Designing a minibinder against an armadillo repeat protein

A tyrosine near the end of the target chain offers a broad aromatic ring for a binder to gather around. Beside it runs a hydrophobic stretch of helical surface, rich in leucine and valine, with an acidic patch at the far edge. Our target is a eukaryotic armadillo repeat-containing protein, or possibly one domain of it.

Here is the target sequence: MTSAKVVLQVFENYQKSRVGFVQTVAELATKPQNIEALQSAGVMQLLRPLLLDNVPSIQQSAAIALGRLANYNDDLAEAVVNNEILPQLVYSLRHAYHFS

And here is the starting binder, 94 residues long: ESSIAFIIFILNLILRVIDKLAEKLEEKGIEDEELEELRDDMHDATIDLKDALKSGDSSARSALLEFQRKFKKFYKKIMELIEEEEEEEEEEEE

Modelled complex:
């Protein structure tokens, strides 16, 4: 028995869950009826760290999800600024450029 | 090329957020010449960066750095204006 293996398994489950999370949010955000619920659930705060994820597909999905949320109304655009997401979007350009 | 398309998507998102924020301040009667110049600078820097990305050489790196420099100035200014507007609203509610 190894506690280190248990910790690694928990971390791997987190990694899988964040993939599912960004894909689900990006999918739900294609429909206007879901936007208010997503905003109320605080998904912008949860998406913010994923903009700097080392896995490019997660970074891309997080940016797509945020773009769809911000496209819906002006209140979400203000929330992007208030959660300091805008500076992270700019920093993610550098990250995406590095991997291109 | 898909990486370039993704970068362009992010650039367009940043500009749309910037424009919506500036428009919201205008609706509240806040007009600032420096903010409008910085907003125009952001749009110009985006055009330059998109063009440099299509070139695919070192000009893209310098265009990205210039975009980030212009963004820092814009962000500082818009946050100052937003903070000032919030203070005025609190005073009026009292």
């Amino acid at each position: 028995m190894t506690s280190a293996k248990v910790v690694l398994q928990v971390f791997e489950n987190y990694q899988k869950s964040r993939v599912g999370f960004v894909q689900t949010v990006a999918e739900l955000a294609t429909k206007p009826q879901n936007i208010e619920a997503l905003q109320s659930a605080g998904v912008m705060q949860l998406l913010r760290p994923l903009l700097l994820d080392n896995v490019p597909s997660i970074q891309q999905s997080a940016a797509i999800a945020l773009g769809r949320l911000a496209n819906y109304n002006d209140d979400l655009a203000e929330a992007v600024v208030n959660n300091e997401i805008l500076p992270q979007l700019v920093y993610s350009l550098r990250h995406a450029y590095h991997f291109s | 090329e898909s990486s370039i398309a993704f970068i362009i998507f992010i650039l367009n998102l940043i500009l749309r957020v910037i424009d919506k924020l500036a428009e919201k301040l205008e609706e509240k009667g806040i007009e600032d010449e420096e903010l409008e110049e910085l907003r125009d600078d952001m749009h110009d820097a985006t055009i330059d960066l998109k063009d440099a990305l299509k070139s695919g050489d070192s000009s893209a790196r310098s265009a990205l750095l210039e975009f980030q420099r212009k963004f820092k100035k814009f962000y500082k200014k818009i946050m100052e204006l937003i903070e000032e507007e919030e203070e005025e609203e609190e005073e009026e509610e009292e």

All the structures and binding effects we discuss are computed, not measured, and may be mistaken.

The binder lays helices 1 and 3 along the hydrophobic stretch, around target L86, V90 and L93, while helix 2 helps to enclose that tyrosine, Y97. Every replacement is in the binder. Each mutant is made from the best design so far, which we call the baseline, and is compared with it.

1. We begin with I10->H and F67->R. I10, on helix 1, rests against target A63 and L93, and F67, on helix 3, against target V90 and L93. The mutant is a far poorer predicted binder, and it cannot be placed reliably on the target. Burying polar or charged groups around L93 is probably costly, though we cannot divide the blame.

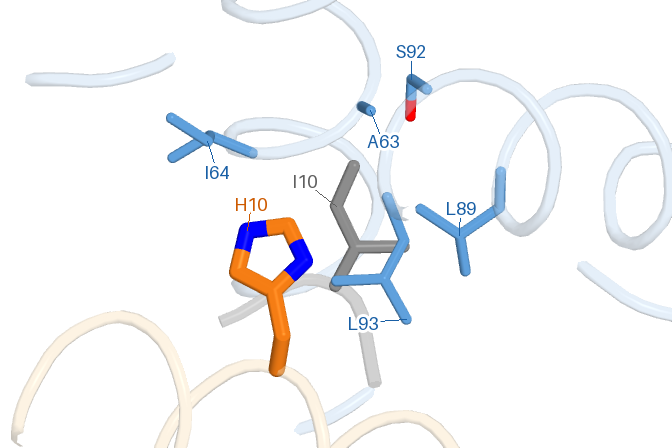
I10->H beside target A63, S92 and L93, with the old side chain in gray, the new one in orange and target residues in blue. These views use one predicted model apiece and draw its polar contacts as dashes; the discussion ignores those that don't recur across predictions.

2. Next come I7->L and K24->M, at opposite ends of helix 1. I7 touches target A96 and Y97, while K24 forms salt bridges with target D75 and E78. Together they are predicted to be damaging. L7 keeps the same partners and M24 still lies against E78, but the salt bridges are gone. Leaving the acidic patch without a polar partner here may matter, as may the altered branching at position 7.

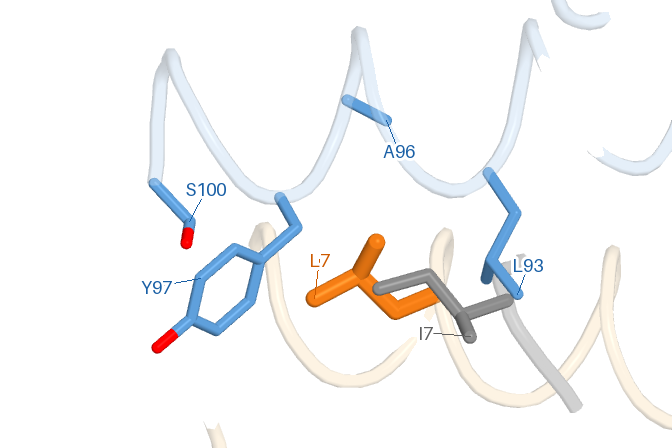
I7->L with target L93, A96, Y97 and S100.

3. Now take S3->D and L53->I. S3, early in helix 1, meets target S100, and L53, on helix 2, leans on target Y97. The result is a poorer predicted binder. D3 only grazes target A96, H98 and F99. I53 still reaches Y97, but binder R61 no longer does, so looser packing at this end is a plausible cause.

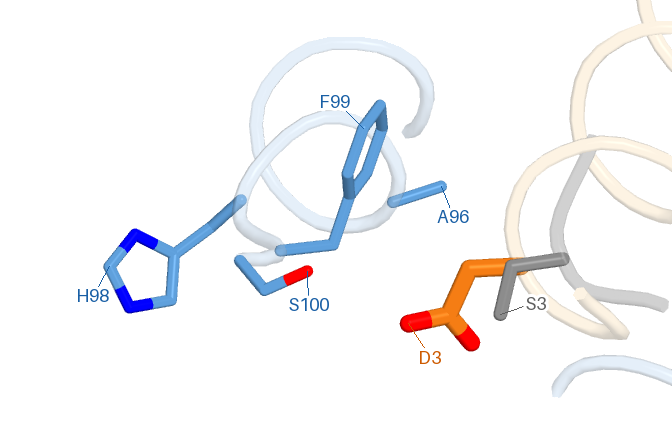
S3->D near target A96, H98, F99 and S100.

4. Q68->W changes a helix 3 residue that just brushes target V90 and R94. This is predicted to be severely damaging, and no dependable complex emerges. We might infer that the large indole ring finds no room: light contact need not mean there is a cavity to fill.

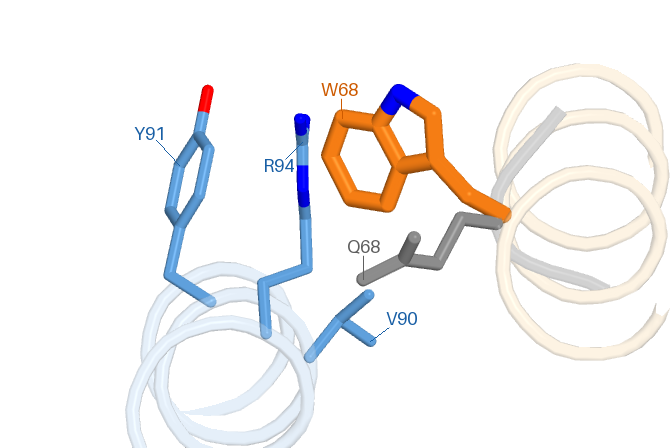
Q68->W beside target V90, Y91 and R94.

5. Staying on helix 3, we have R61->K and Y75->M. R61 lies against target Y97, and Y75 against target P87. Predicted binding is much poorer, with the binder's position left uncertain. Aromatic rings pack well on proline, so losing the tyrosine could be responsible, but its effect is not isolated.

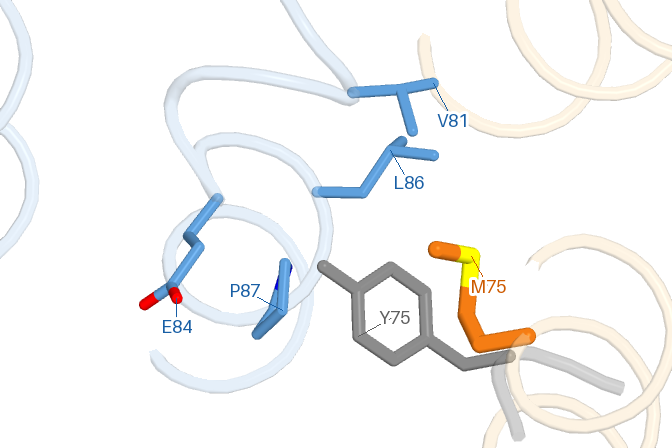
Y75->M with target V81, E84, L86 and P87.

6. K24->A and Y75->F shorten the lysine that pairs with target D75 and E78 and take the hydroxyl off the ring over target P87. This mutant is a far poorer predicted binder. Without a trustworthy structure, we cannot say whether the lost polar contacts at position 24, the missing hydroxyl or both are responsible.

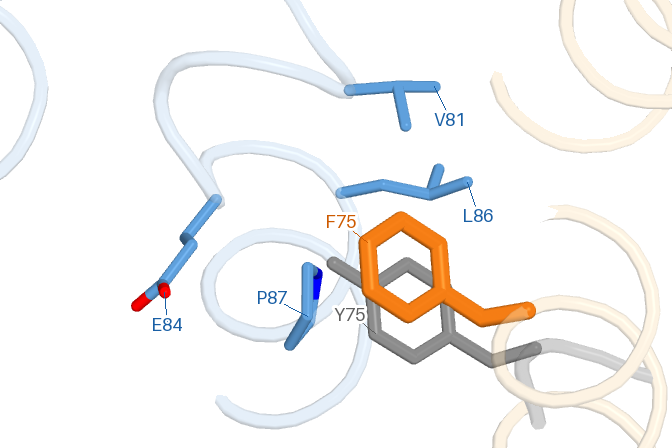
Y75->F, laid onto the baseline's pose, near target V81, E84, L86 and P87.

7. Consider L11->K on its own, at a helix 1 position that touches target L93. The replacement is predicted to be damaging. The new contacts are uncertain, but a charged amine is likely an unsuitable neighbour for the target's leucine.

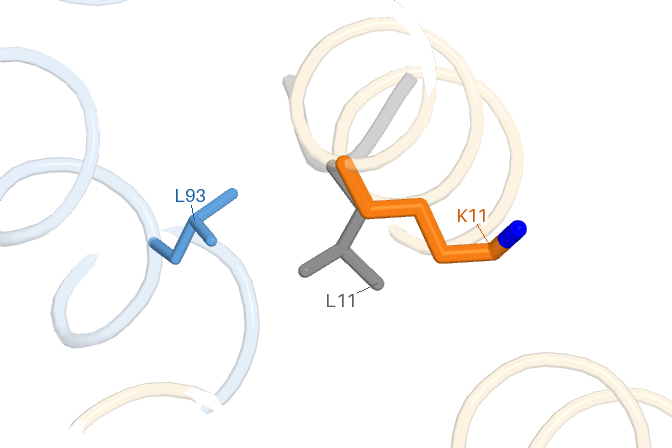
L11->K next to target L93.

8. R61->Q puts a neutral amide in place of the arginine resting on target Y97. It is predicted to be tolerated, with no clear gain, so the baseline stands. Q61 still lies against the ring, and binder K20 picks up target A70 and N71. The positive charge at position 61 appears dispensable.

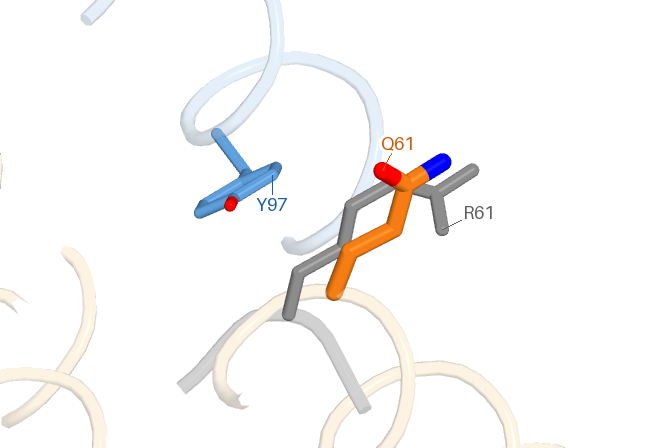
R61->Q next to target Y97.

9. F6->W and I14->F both enlarge helix 1 side chains. F6 sits among target Q59, Q60, A63 and A96, and I14 among target L86, L89, V90 and L93. We get a much poorer predicted binder with no reliable placement. Both positions are already closely surrounded, so extra bulk at either could push the helix away.

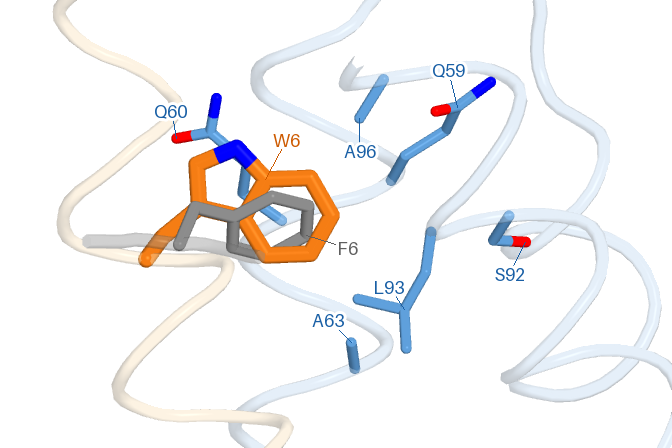
F6->W among target Q59, Q60, A63 and A96.

10. With L53->Q and F71->Y, we alter the leucine against target Y97 and the helix 3 ring covering target L86, P87 and V90. The pair is predicted to be highly damaging, and the binding geometry is unresolved. Each adds a polar group to a nonpolar contact, where it may lose water without finding a hydrogen bond partner.

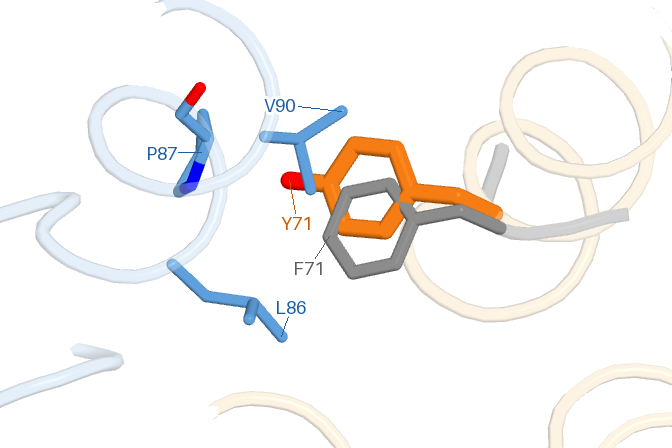
F71->Y with target L86, P87 and V90.

11. Back on helix 1 are L11->R and I14->A. Both original residues touch target L93, and I14 also reaches target L86, L89 and V90. The mutant is a poorer predicted binder. There is no dependable structure to inspect, but charge beside L93 or a gap left by alanine could each account for it.

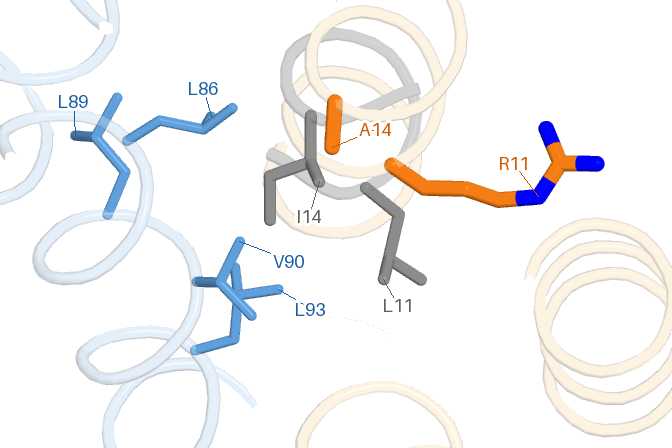
I14->A and L11->R with target L86, L89, V90 and L93.

12. A turn further along, I18->F replaces a residue that only skims target L86. The prediction is that this is damaging. The complex is too uncertain to show why, though a rigid ring may fit less easily here than isoleucine.

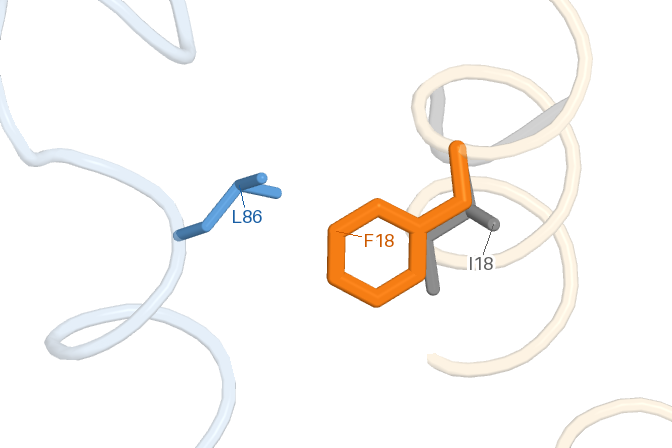
I18->F next to target L86.

13. R61->M and F71->R change the helix 3 arginine on target Y97 and the phenylalanine on target L86, P87 and V90. A far poorer predicted binder results, with no convincing placement. Since position 61 can give up its charge, as mutant 8 shows, suspicion falls mainly on putting arginine against the hydrophobic patch.

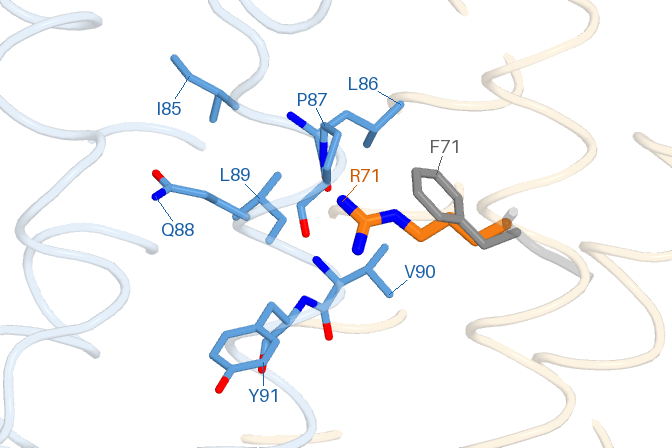
F71->R, laid onto the baseline's pose, with target L86, P87, V90 and their neighbours.

14. Now we pair I7->M with I10->L. On helix 1, I7 contacts target A96 and Y97, and I10 contacts target A63 and L93. This is a better predicted binder, and both replacements enter the baseline. M7 keeps its partners and adds target L93, while L10 holds L93 and trades A63 for target S92. Binder R61 also gains a backbone hydrogen bond with Y97. The new side chains stay hydrophobic but lack isoleucine's branch near the backbone, which may let them settle better around L93. The credit belongs to the pair.

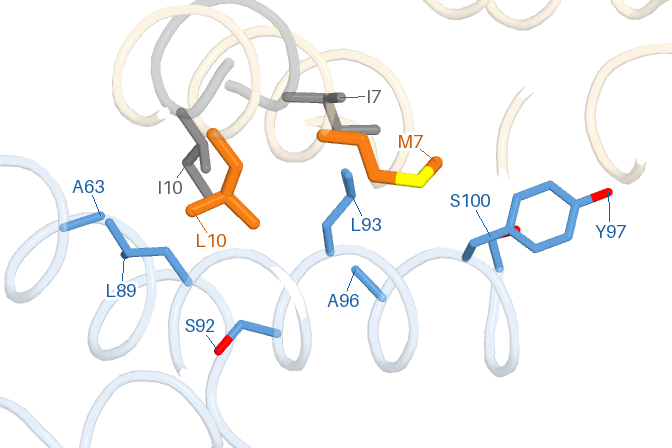
I7->M and I10->L with target A63, S92, L93, A96 and Y97.

15. From this baseline come L11->I and F71->I. L11 touches target L93, and F71 covers target L86, P87 and V90. The combination is predicted to be tolerated, and is not carried forward. I11 retains L93, and I71 keeps L86 and V90 while letting go of P87. Set against the more polar replacements at these positions, this suggests that hydrophobic character matters more than exact shape.

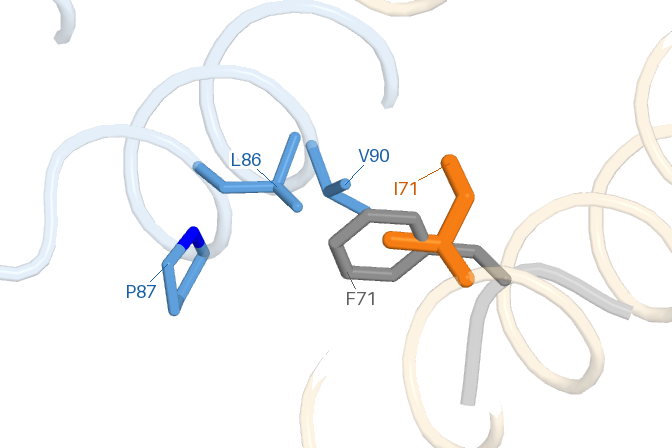
F71->I with target L86, P87 and V90.

16. K24->Y takes us to the acidic edge, where the baseline's lysine forms a salt bridge with target D75 and lies along target E78. The replacement is predicted to be advantageous, and it joins the baseline. Y24 rests on target A77 and E78 and forms a hydrogen bond to E78, while binder I18 and M79 gain contact with target L86 and V81, respectively. So the salt bridge is not essential. Tyrosine probably compensates by combining a broad surface with a polar contact, which neither methionine nor alanine offers.

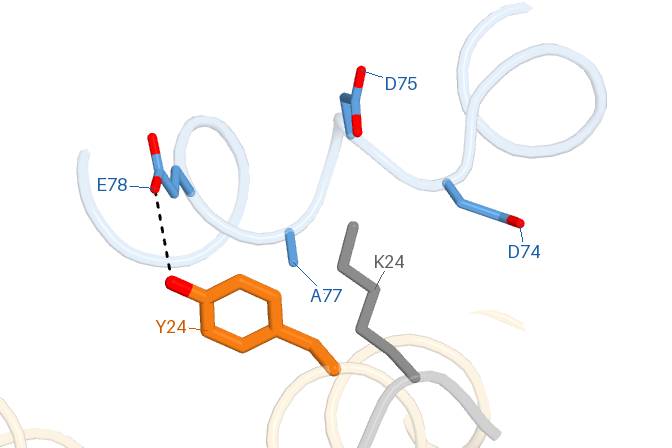
K24->Y beside target D74, D75, A77 and E78.

17. R61->H and I82->W lie far apart on helix 3. R61 has its backbone hydrogen bond with target Y97, and I82 touches target V81. We obtain a better predicted binder, which becomes the baseline. H61 preserves the hydrogen bond and also packs against Y97, while W82 spreads across target A77, E78 and V81. Fuller coverage at either end of the site could explain the gain, and this mutant does not separate the two.

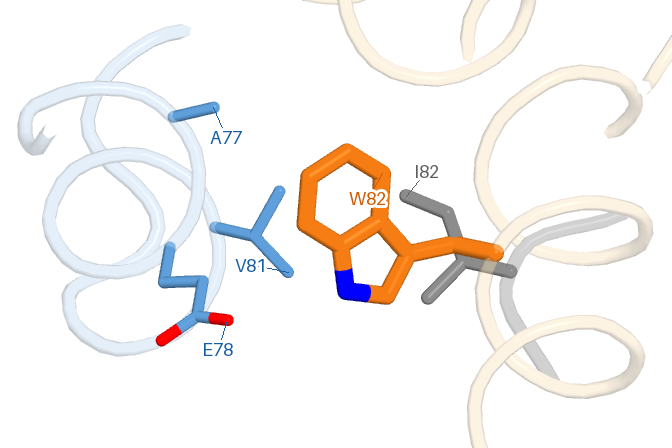
I82->W with target A77, E78 and V81.

18. F9->M and V17->L return us to helix 1, where F9 meets target A63 and I64, and V17 meets target V80 and L86. Predicted binding is essentially unchanged, and the baseline stays. M9 keeps I64 but loses A63, and L17 has the same partners as the valine. Retaining hydrophobic side chains seems to preserve the fit without improving it.

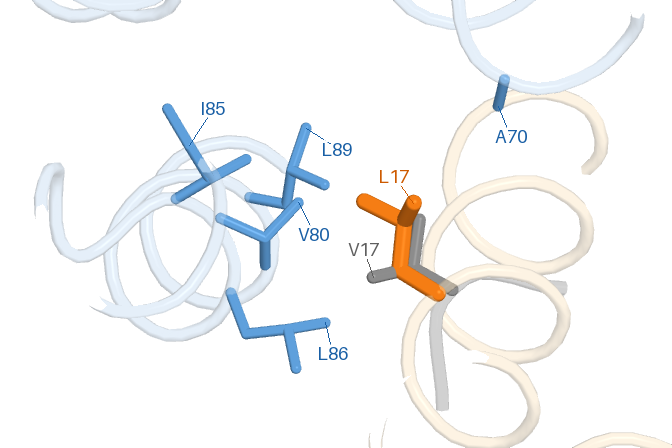
V17->L among target A70, V80, L86 and L89.

The best design overall is therefore mutant 17, carrying I7->M, I10->L, K24->Y, R61->H and I82->W. It is a far better predicted binder than the starting design, and its interface is modelled with confidence.

Here is its sequence: ESSIAFMIFLLNLILRVIDKLAEYLEEKGIEDEELEELRDDMHDATIDLKDALKSGDSSAHSALLEFQRKFKKFYKKIMELWEEEEEEEEEEEE

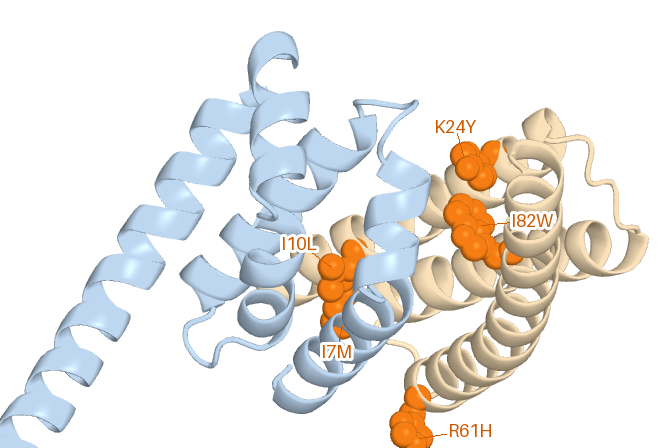
The whole final complex, with the target in pale blue, the binder in pale orange and side chains that differ from the start as orange spheres.

So what does this target want from a binder? The predictions favor a hydrophobic centre, with binder positions 7, 10, 11, 14, 64 and 67 around target L93, and positions 17, 71 and 75 around target L86. Methionine at 7 and leucine at 10 do well together. Binder positions 9, 11, 17 and 71 accept some nonpolar reshaping, at least in the pairs we see here.

At the ends of the site, the predictions favor rings. Near target A77, E78 and V81, that means a hydrogen-bonding tyrosine at binder position 24 and tryptophan at 82. Against target Y97, it means histidine at binder position 61 alongside leucine at 53, remembering that H61 and W82 are only assessed together.

What they disfavor is charge or added polarity in the centre, seen directly at binder position 11 and suggested by paired replacements at 10, 67 and 71. They also argue against large rings at binder positions 18 and 68 and, less certainly, against enlarging F6 and I14 or replacing Y75. In these models, the middle of the interface needs a snug nonpolar fit, and the room for larger side chains lies at the acidic edge.